# Tuning a minibinder against a RING-type E3 ubiquitin transferase

The target was a RING-type E3 ubiquitin transferase from the gourd family, Cucurbitaceae, and the sequence used may be just one domain of it. The modelled binding site lay mostly on β-strands and mixed aromatic, aliphatic and polar side chains.

Target sequence: MSAAAAISGLHCEVWQPQDFSEPSCSSSSSSQFQPPEFFIDFYVSSYATHGDEVISTLRYKNFRQRCDVLTQDSFSWSAISSMLSETNVPYHLQPFFIHQISIRARGIATEPINALSRTIPMVVELMLPEDAMEGSGYGSEPHMGIGSGRASRASIQEMERIEIDGVLSDCVICLDEIGSIGCEIDAVRMPCLHVYHLNCIHKWLELSNRCPLCRFQMPLEEE

Starting minibinder, 64 residues: MIRDRDVRSVRIRGDRATVTDYDGNSRTWPLSVRRDEAAGTVLAMIRLSDRHWVTVWYRLSLLR

This is the structural model for those sequences.
Amino acid sequence: MSAAAAISGLHCEVWQPQDFSEPSCSSSSSSQFQPPEFFIDFYVSSYATHGDEVISTLRYKNFRQRCDVLTQDSFSWSAISSMLSETNVPYHLQPFFIHQISIRARGIATEPINALSRTIPMVVELMLPEDAMEGSGYGSEPHMGIGSGRASRASIQEMERIEIDGVLSDCVICLDEIGSIGCEIDAVRMPCLHVYHLNCIHKWLELSNRCPLCRFQMPLEEE
Amino acid sequence: MIRDRDVRSVRIRGDRATVTDYDGNSRTWPLSVRRDEAAGTVLAMIRLSDRHWVTVWYRLSLLR
Repeated sequence: MSAAAAISGLHCEVWQPQDFSEPSCSSSSSSQFQPPEFFIDFYVSSYATHGDEVISTLRYKNFRQRCDVLTQDSFSWSAISSMLSETNVPYHLQPFFIHQISIRARGIATEPINALSRTIPMVVELMLPEDAMEGSGYGSEPHMGIGSGRASRASIQEMERIEIDGVLSDCVICLDEIGSIGCEIDAVRMPCLHVYHLNCIHKWLELSNRCPLCRFQMPLEEE
Repeated sequence: MIRDRDVRSVRIRGDRATVTDYDGNSRTWPLSVRRDEAAGTVLAMIRLSDRHWVTVWYRLSLLR
């Protein structure tokens, strides 16, 4: 399955509302240990087209997430994956949305207007075709989180690095080409033969032992 | 009144959208359209409140 086919019809928008007026009131501070947070309005819609009609079904949930959690790679992917799972975003779409949301959240957190904010408002809008929902798709599980745990460190380190000999395909996680000329980013092949940028798939495997495209299972890290 | 978090579904036909909430209340709005030239998409939106638009449809323009 090509990267373009896997992500066709998806949309992700992340932005900061300009007229946010509260709940961020910083009233009594009996302590200075209150770290800054995002207040996240999280919308997921699925759509279907029938002739000249479009029907969208929307889900909404709000979250609070610490800014230091969402802006550090080691924690942001797990936190975002949890929010995606709580809003029923299918497993195979999560790496793309995680990457998009993490980049935009970091961008928002580093804006000078937010430098002293205790609460940063953020809106996440995801749109996906109804036929991408895994409730009736083959080979899918409805309560698919990211799996039962991260892949073993040894299996991650043993993955086959491939020699870049020209453009192979797009990485479904970051949407950048694998093997483009002038790019020094290593590519790896999973045992299921799917190919990713090394950094992209390593980040994913720290929270899930399964291939994003086919769910092939790597060995789990010991508890 | 229909709040953005209470929207269950939207039905679009022509230049109008009918929004239904979880209580079954419905209202029809004209569509607002925003173009995102960098992403190659067109978003159709309805403004439900001062703080938020509900995106009700988009078209991804593929280069190929």

None of these binders was made or assayed; all structures and binding outcomes were computed. Each design was compared with the parent sequence, meaning the best one up to that point.

## Tyr22→Phe + Asp50→Pro

In silico, Tyr22→Phe + Asp50→Pro lowered affinity for the target. These loop substitutions removed a hydroxyl and exchanged an acid for a rigid ring. Neither this design nor the parent sequence could be placed reliably on the target, so contacts could not explain the result.

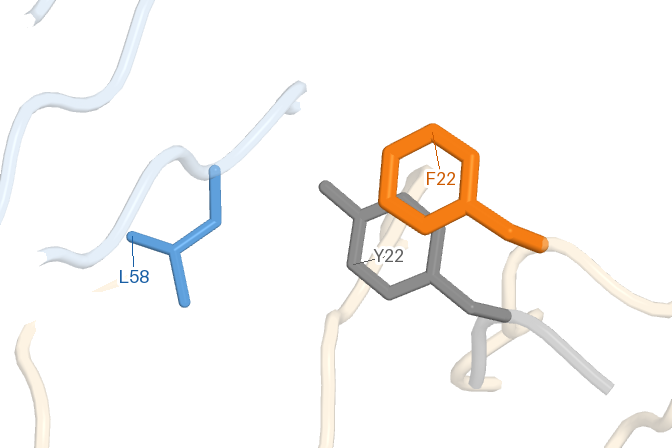
Tyr22→Phe near target Leu58, with the old side chain gray, the new one orange and target residues blue. These views use one predicted model apiece and draw its polar contacts as dashes; a bond that most other predictions lack is treated as absent in the text.

## Ile12→Trp + His52→Val

Ile12→Trp + His52→Val was predicted to destabilize the complex. It put a bulky aromatic in the binder's first strand and a small branched side chain in its sixth. The binding geometry remained uncertain, as did the cause of the loss.

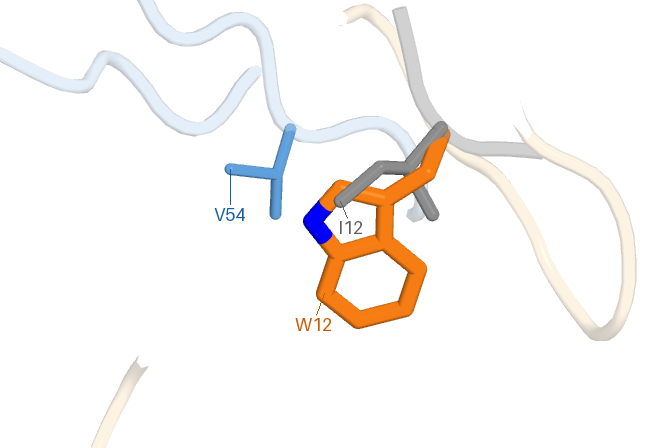
Ile12→Trp beside target Val54.

## Tyr58→Arg

With Tyr58→Arg, the binder was expected to hold more loosely than the parent sequence. A flexible cation replaced an aromatic ring in the sixth strand, but there was no dependable interface to interpret.

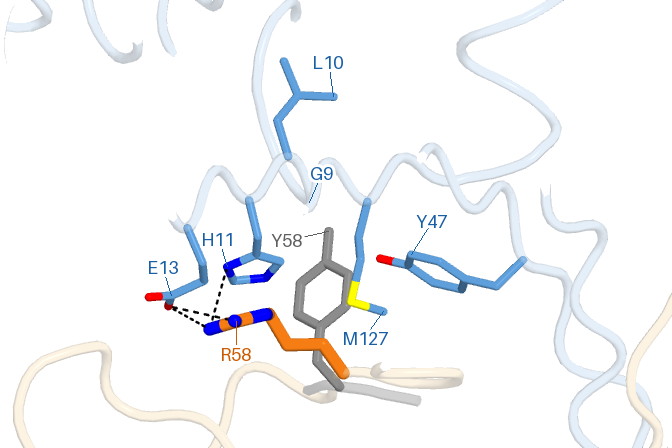
Tyr58→Arg with target residues including His11, Glu13, Tyr47 and Met127.

## Arg51→Ser + His52→Met

Given Arg51→Ser + His52→Met, predicted binding dropped. The pair removed a positive charge and an imidazole ring where a binder loop entered the sixth strand. Placement was again unresolved, and the starting design remained the parent sequence.

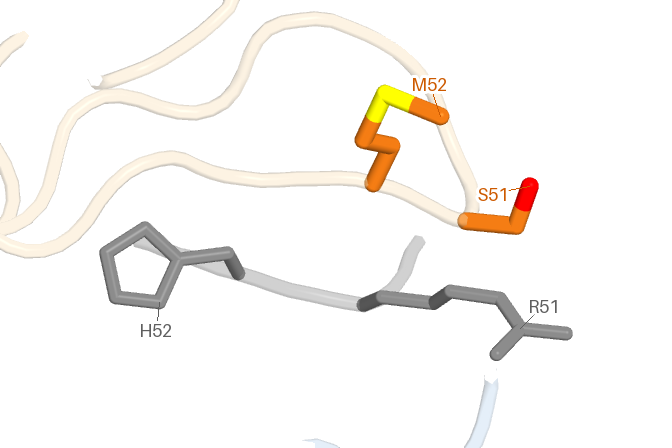
Arg51→Ser + His52→Met, with the old binder laid onto the new pose and no target residue near enough to draw.

## Arg59→Pro

Arg59→Pro greatly improved modelled binding. The binder now took up a well-defined position, with its sixth-strand Pro59 resting against target Tyr47 and Met127. A compact, nonpolar ring plausibly suited that hydrophobic patch better than a long, charged side chain. The substitution was carried forward.

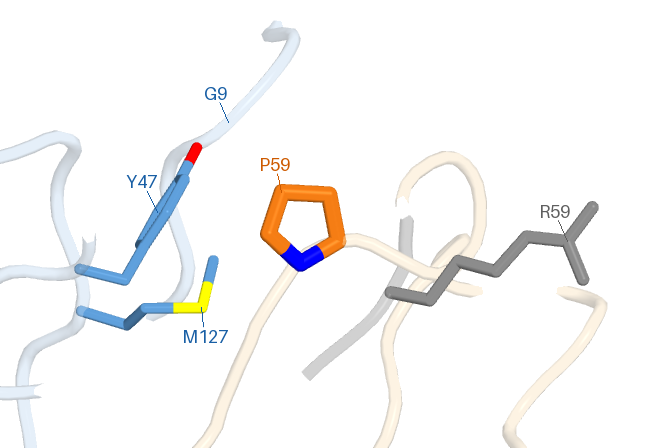
Arg59→Pro with target Gly9, Tyr47 and Met127.

## Thr55→Arg

The Thr55→Arg substitution boosted predicted affinity. In the binder's sixth strand, Thr55 had hydrogen-bonded to target Glu125, whereas arginine formed a salt bridge with it. Binder Arg3 gave up its own bridge to that glutamate and its contact with target Tyr43, which gained a hydrogen bond from binder Asp4. A cation held on a strand may have served the glutamate better than one near the chain's end. This design became the parent sequence.

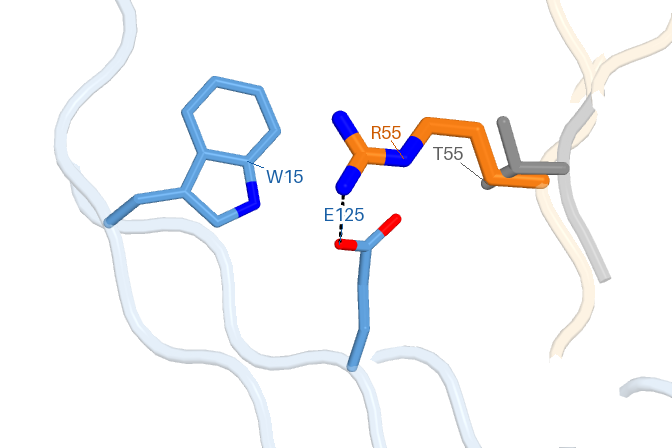
Thr55→Arg with target Trp15 and Glu125.

## Arg8→Leu

In silico, Arg8→Leu left affinity about the same. Either first-strand residue made a backbone-to-backbone hydrogen bond with target Leu58, which probably explained why the side chain mattered little. Binder Trp57 lost contacts with target His11 and Glu125 at no evident net cost. The substitution was not kept.

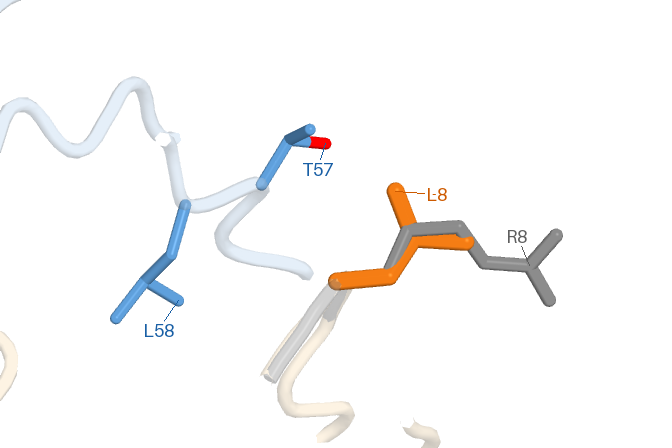
Arg8→Leu alongside target Thr57 and Leu58.

## Arg11→Gln + Leu62→Tyr

Arg11→Gln + Leu62→Tyr destabilized the modelled complex. In the binder's first strand, Gln11 still lay against target Glu53 and Ile55, but a hydrogen bond replaced the salt bridge to Glu53. In the binder's tail, Tyr62 kept leucine's contacts with target Tyr47, Thr49 and Val54 and added Ala48. The lost charge pairing was a plausible cause, though neither substitution was tried alone.

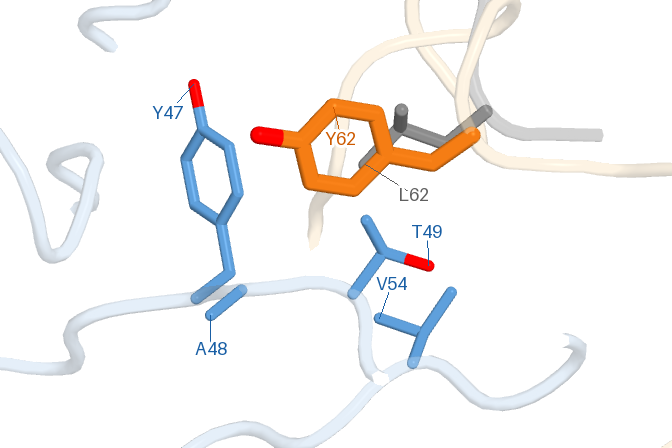
Leu62→Tyr among target Tyr47, Ala48, Thr49 and Val54.

## Arg55→Glu + Leu62→Phe

With Arg55→Glu + Leu62→Phe, the binder was predicted to be far looser than the parent sequence. Binder Glu55 set a negative charge beside target Glu125, where the salt bridge had been, while Phe62 touched the same residues as leucine. Among other rearrangements, binder Arg3 regained its bridge to that glutamate and binder Asp4 lost its hydrogen bond to target Tyr43. Repulsion was the simplest explanation, but the larger phenylalanine could have contributed.

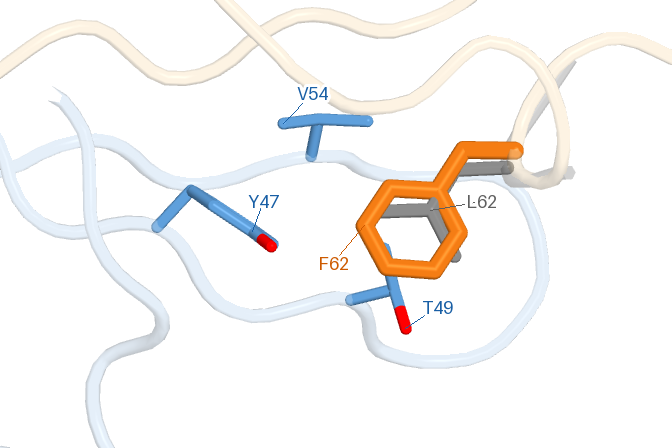
Leu62→Phe with target Tyr47, Thr49 and Val54.

## Arg8→Tyr + Pro59→Phe

Given Arg8→Tyr + Pro59→Phe, computed binding dropped sharply. Binder Tyr8 preserved the backbone bond to target Leu58 and added contact with target Thr57. Binder Phe59 met target Gly9 and Leu10 instead of Tyr47, and the losses elsewhere included a salt bridge from binder Arg5 to target Asp41. Phenylalanine may have been too large for proline's place, although the paired substitutions left the blame unsettled.

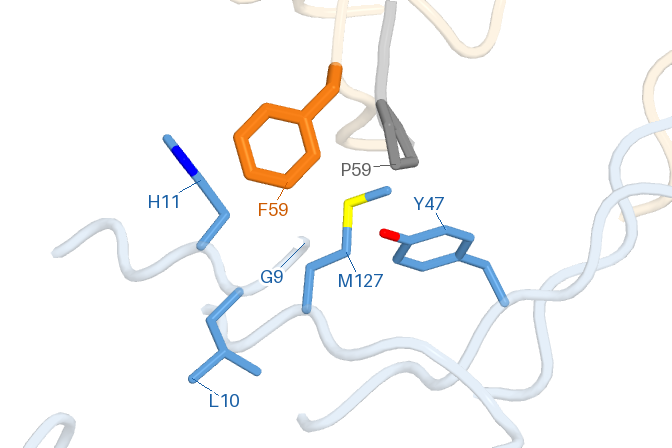
Pro59→Phe with target Gly9, Leu10, His11, Tyr47 and Met127.

## Asp4→Pro + Val54→Leu

Asp4→Pro + Val54→Leu improved predicted binding. In the binder's opening loop, Pro4 nestled against target Tyr43, replacing aspartate's hydrogen bond. Sixth-strand Leu54, like valine before it, only grazed target Leu58. Binder Arg55 and Pro59 gained packing with target Glu125 and Met127, respectively, while binder Arg5 and Val56 lost contacts. Proline may have stiffened the loop against the aromatic ring, or leucine may have adjusted the strand. Both were carried forward, their contributions unseparated.

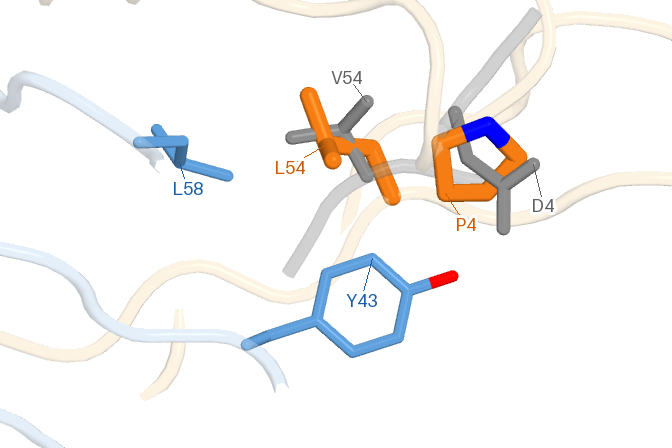
Asp4→Pro + Val54→Leu with target Tyr43 and Leu58.

## Trp57→Arg

The Trp57→Arg substitution left computed affinity roughly intact. Both sixth-strand side chains lay against target His11, Glu13 and Met127, but arginine traded a hydrogen bond with target Glu125 for a salt bridge with Glu13. Binder Thr41 also reached target Met127. Gains and losses apparently balanced, and the parent sequence kept its tryptophan.

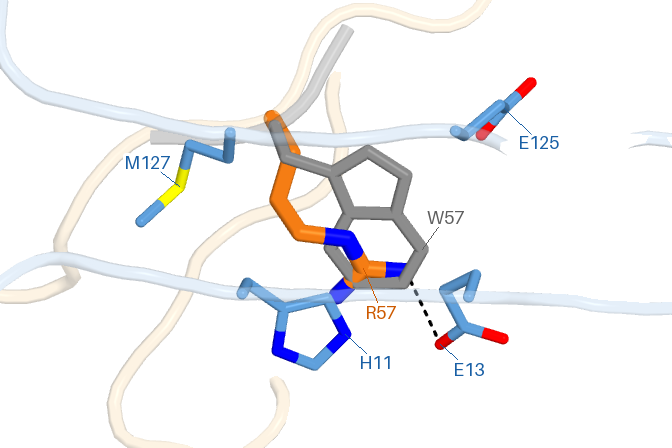
Trp57→Arg with target His11, Glu13, Glu125 and Met127.

## Arg13→Glu + Trp57→Arg

In silico, Arg13→Glu + Trp57→Arg did not appreciably alter affinity. The binder's first-strand position 13 lost its salt bridge to target Asp52 and brought a like charge near target Glu53. Meanwhile, binder Arg57 and Arg55 both bridged to target Glu13. Those pairings may have compensated, or water may have screened the repulsion. Neither substitution was kept.

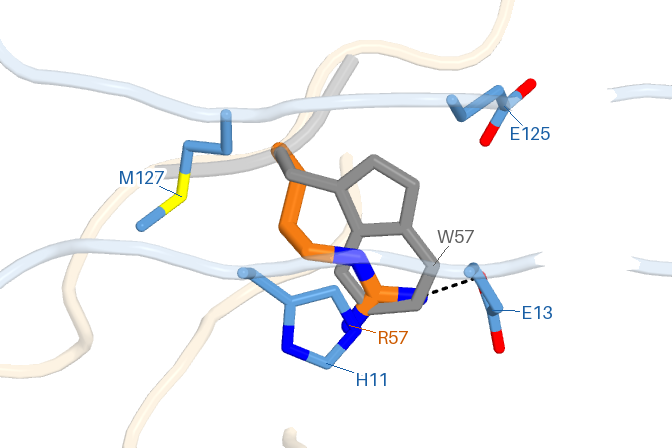
Trp57→Arg in the paired design, with target His11, Glu13, Glu125 and Met127.

## Pro4→Tyr + Arg55→Met

Pro4→Tyr + Arg55→Met was predicted to destabilize the complex. Binder Tyr4 stayed against target Tyr43 and hydrogen-bonded to target Glu125. Binder Met55 merely brushed that glutamate, losing arginine's salt bridge and its contact with target Trp15. New contacts from binder Arg5 and Tyr58 did not rescue the design. The missing charge, the bulkier loop residue or both could have been responsible.

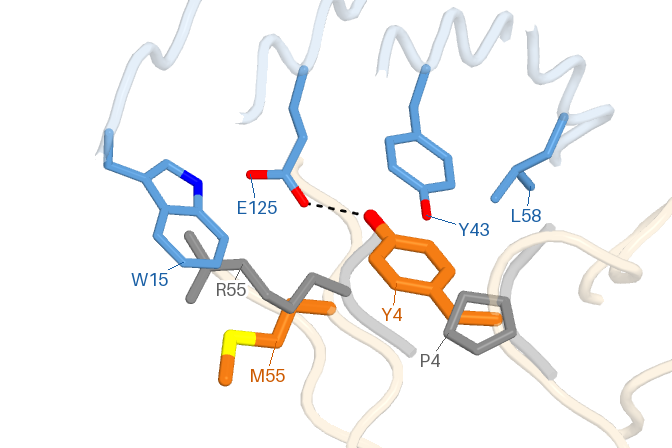
Pro4→Tyr + Arg55→Met with target Trp15, Tyr43, Leu58 and Glu125.

## Pro4→Trp

With Pro4→Trp, the binder was expected to be much looser than the parent sequence. Tryptophan reached target Leu58 as well as Tyr43, but the binder shifted, separating its Thr41 from target His11 and its Trp57 from target Glu13. The large ring seemed to fit only at the expense of packing elsewhere.

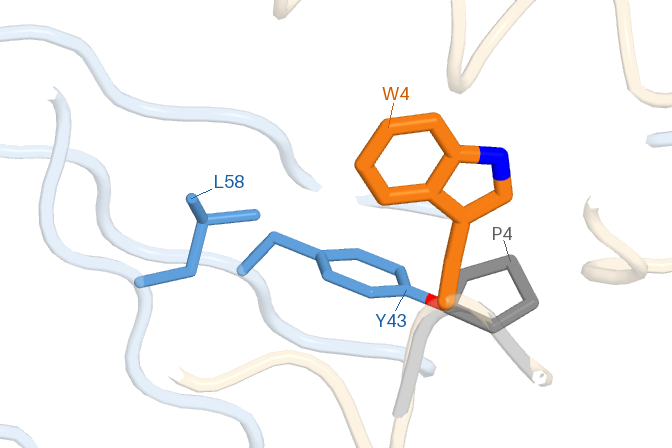
Pro4→Trp with target Tyr43 and Leu58.

## Asp4→Pro + Val54→Leu + Thr55→Arg + Arg59→Pro

The best design overall combined these four substitutions. It had a confidently modelled interface and was predicted to bind far better than the starting minibinder.

Final sequence: MIRPRDVRSVRIRGDRATVTDYDGNSRTWPLSVRRDEAAGTVLAMIRLSDRHWLRVWYPLSLLR

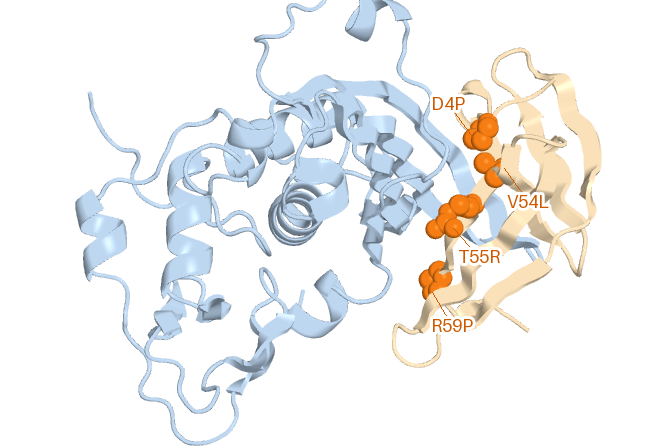
The whole final complex, with the target pale blue, the binder pale orange and side chains that differ from the start as orange spheres.

## What this target wants from a binder

The predictions favored compact proline at binder position 59, against target Tyr47 and Met127, and arginine at binder position 55, paired with target Glu125 and lying against Trp15. Each was supported by a single substitution. They also favored proline at binder position 4, against target Tyr43, though its gain came together with binder Leu54.

Binder positions 8, 10 and 12 formed backbone hydrogen bonds with target Leu58, Ser56 and Val54, a pairing that calls for strand geometry more than a particular side chain. Paired substitutions tentatively supported keeping binder Arg11 opposite target Glu53, and binder Leu62 against target Tyr47, Thr49 and Val54. Binder position 57 accepted tryptophan or arginine.

The predictions argued against arginine at binder position 59 and tryptophan at 4. With less certainty, they also disfavored phenylalanine at 59, tyrosine at 4, aromatics at 62, and glutamate or methionine in place of the positive charge at 55.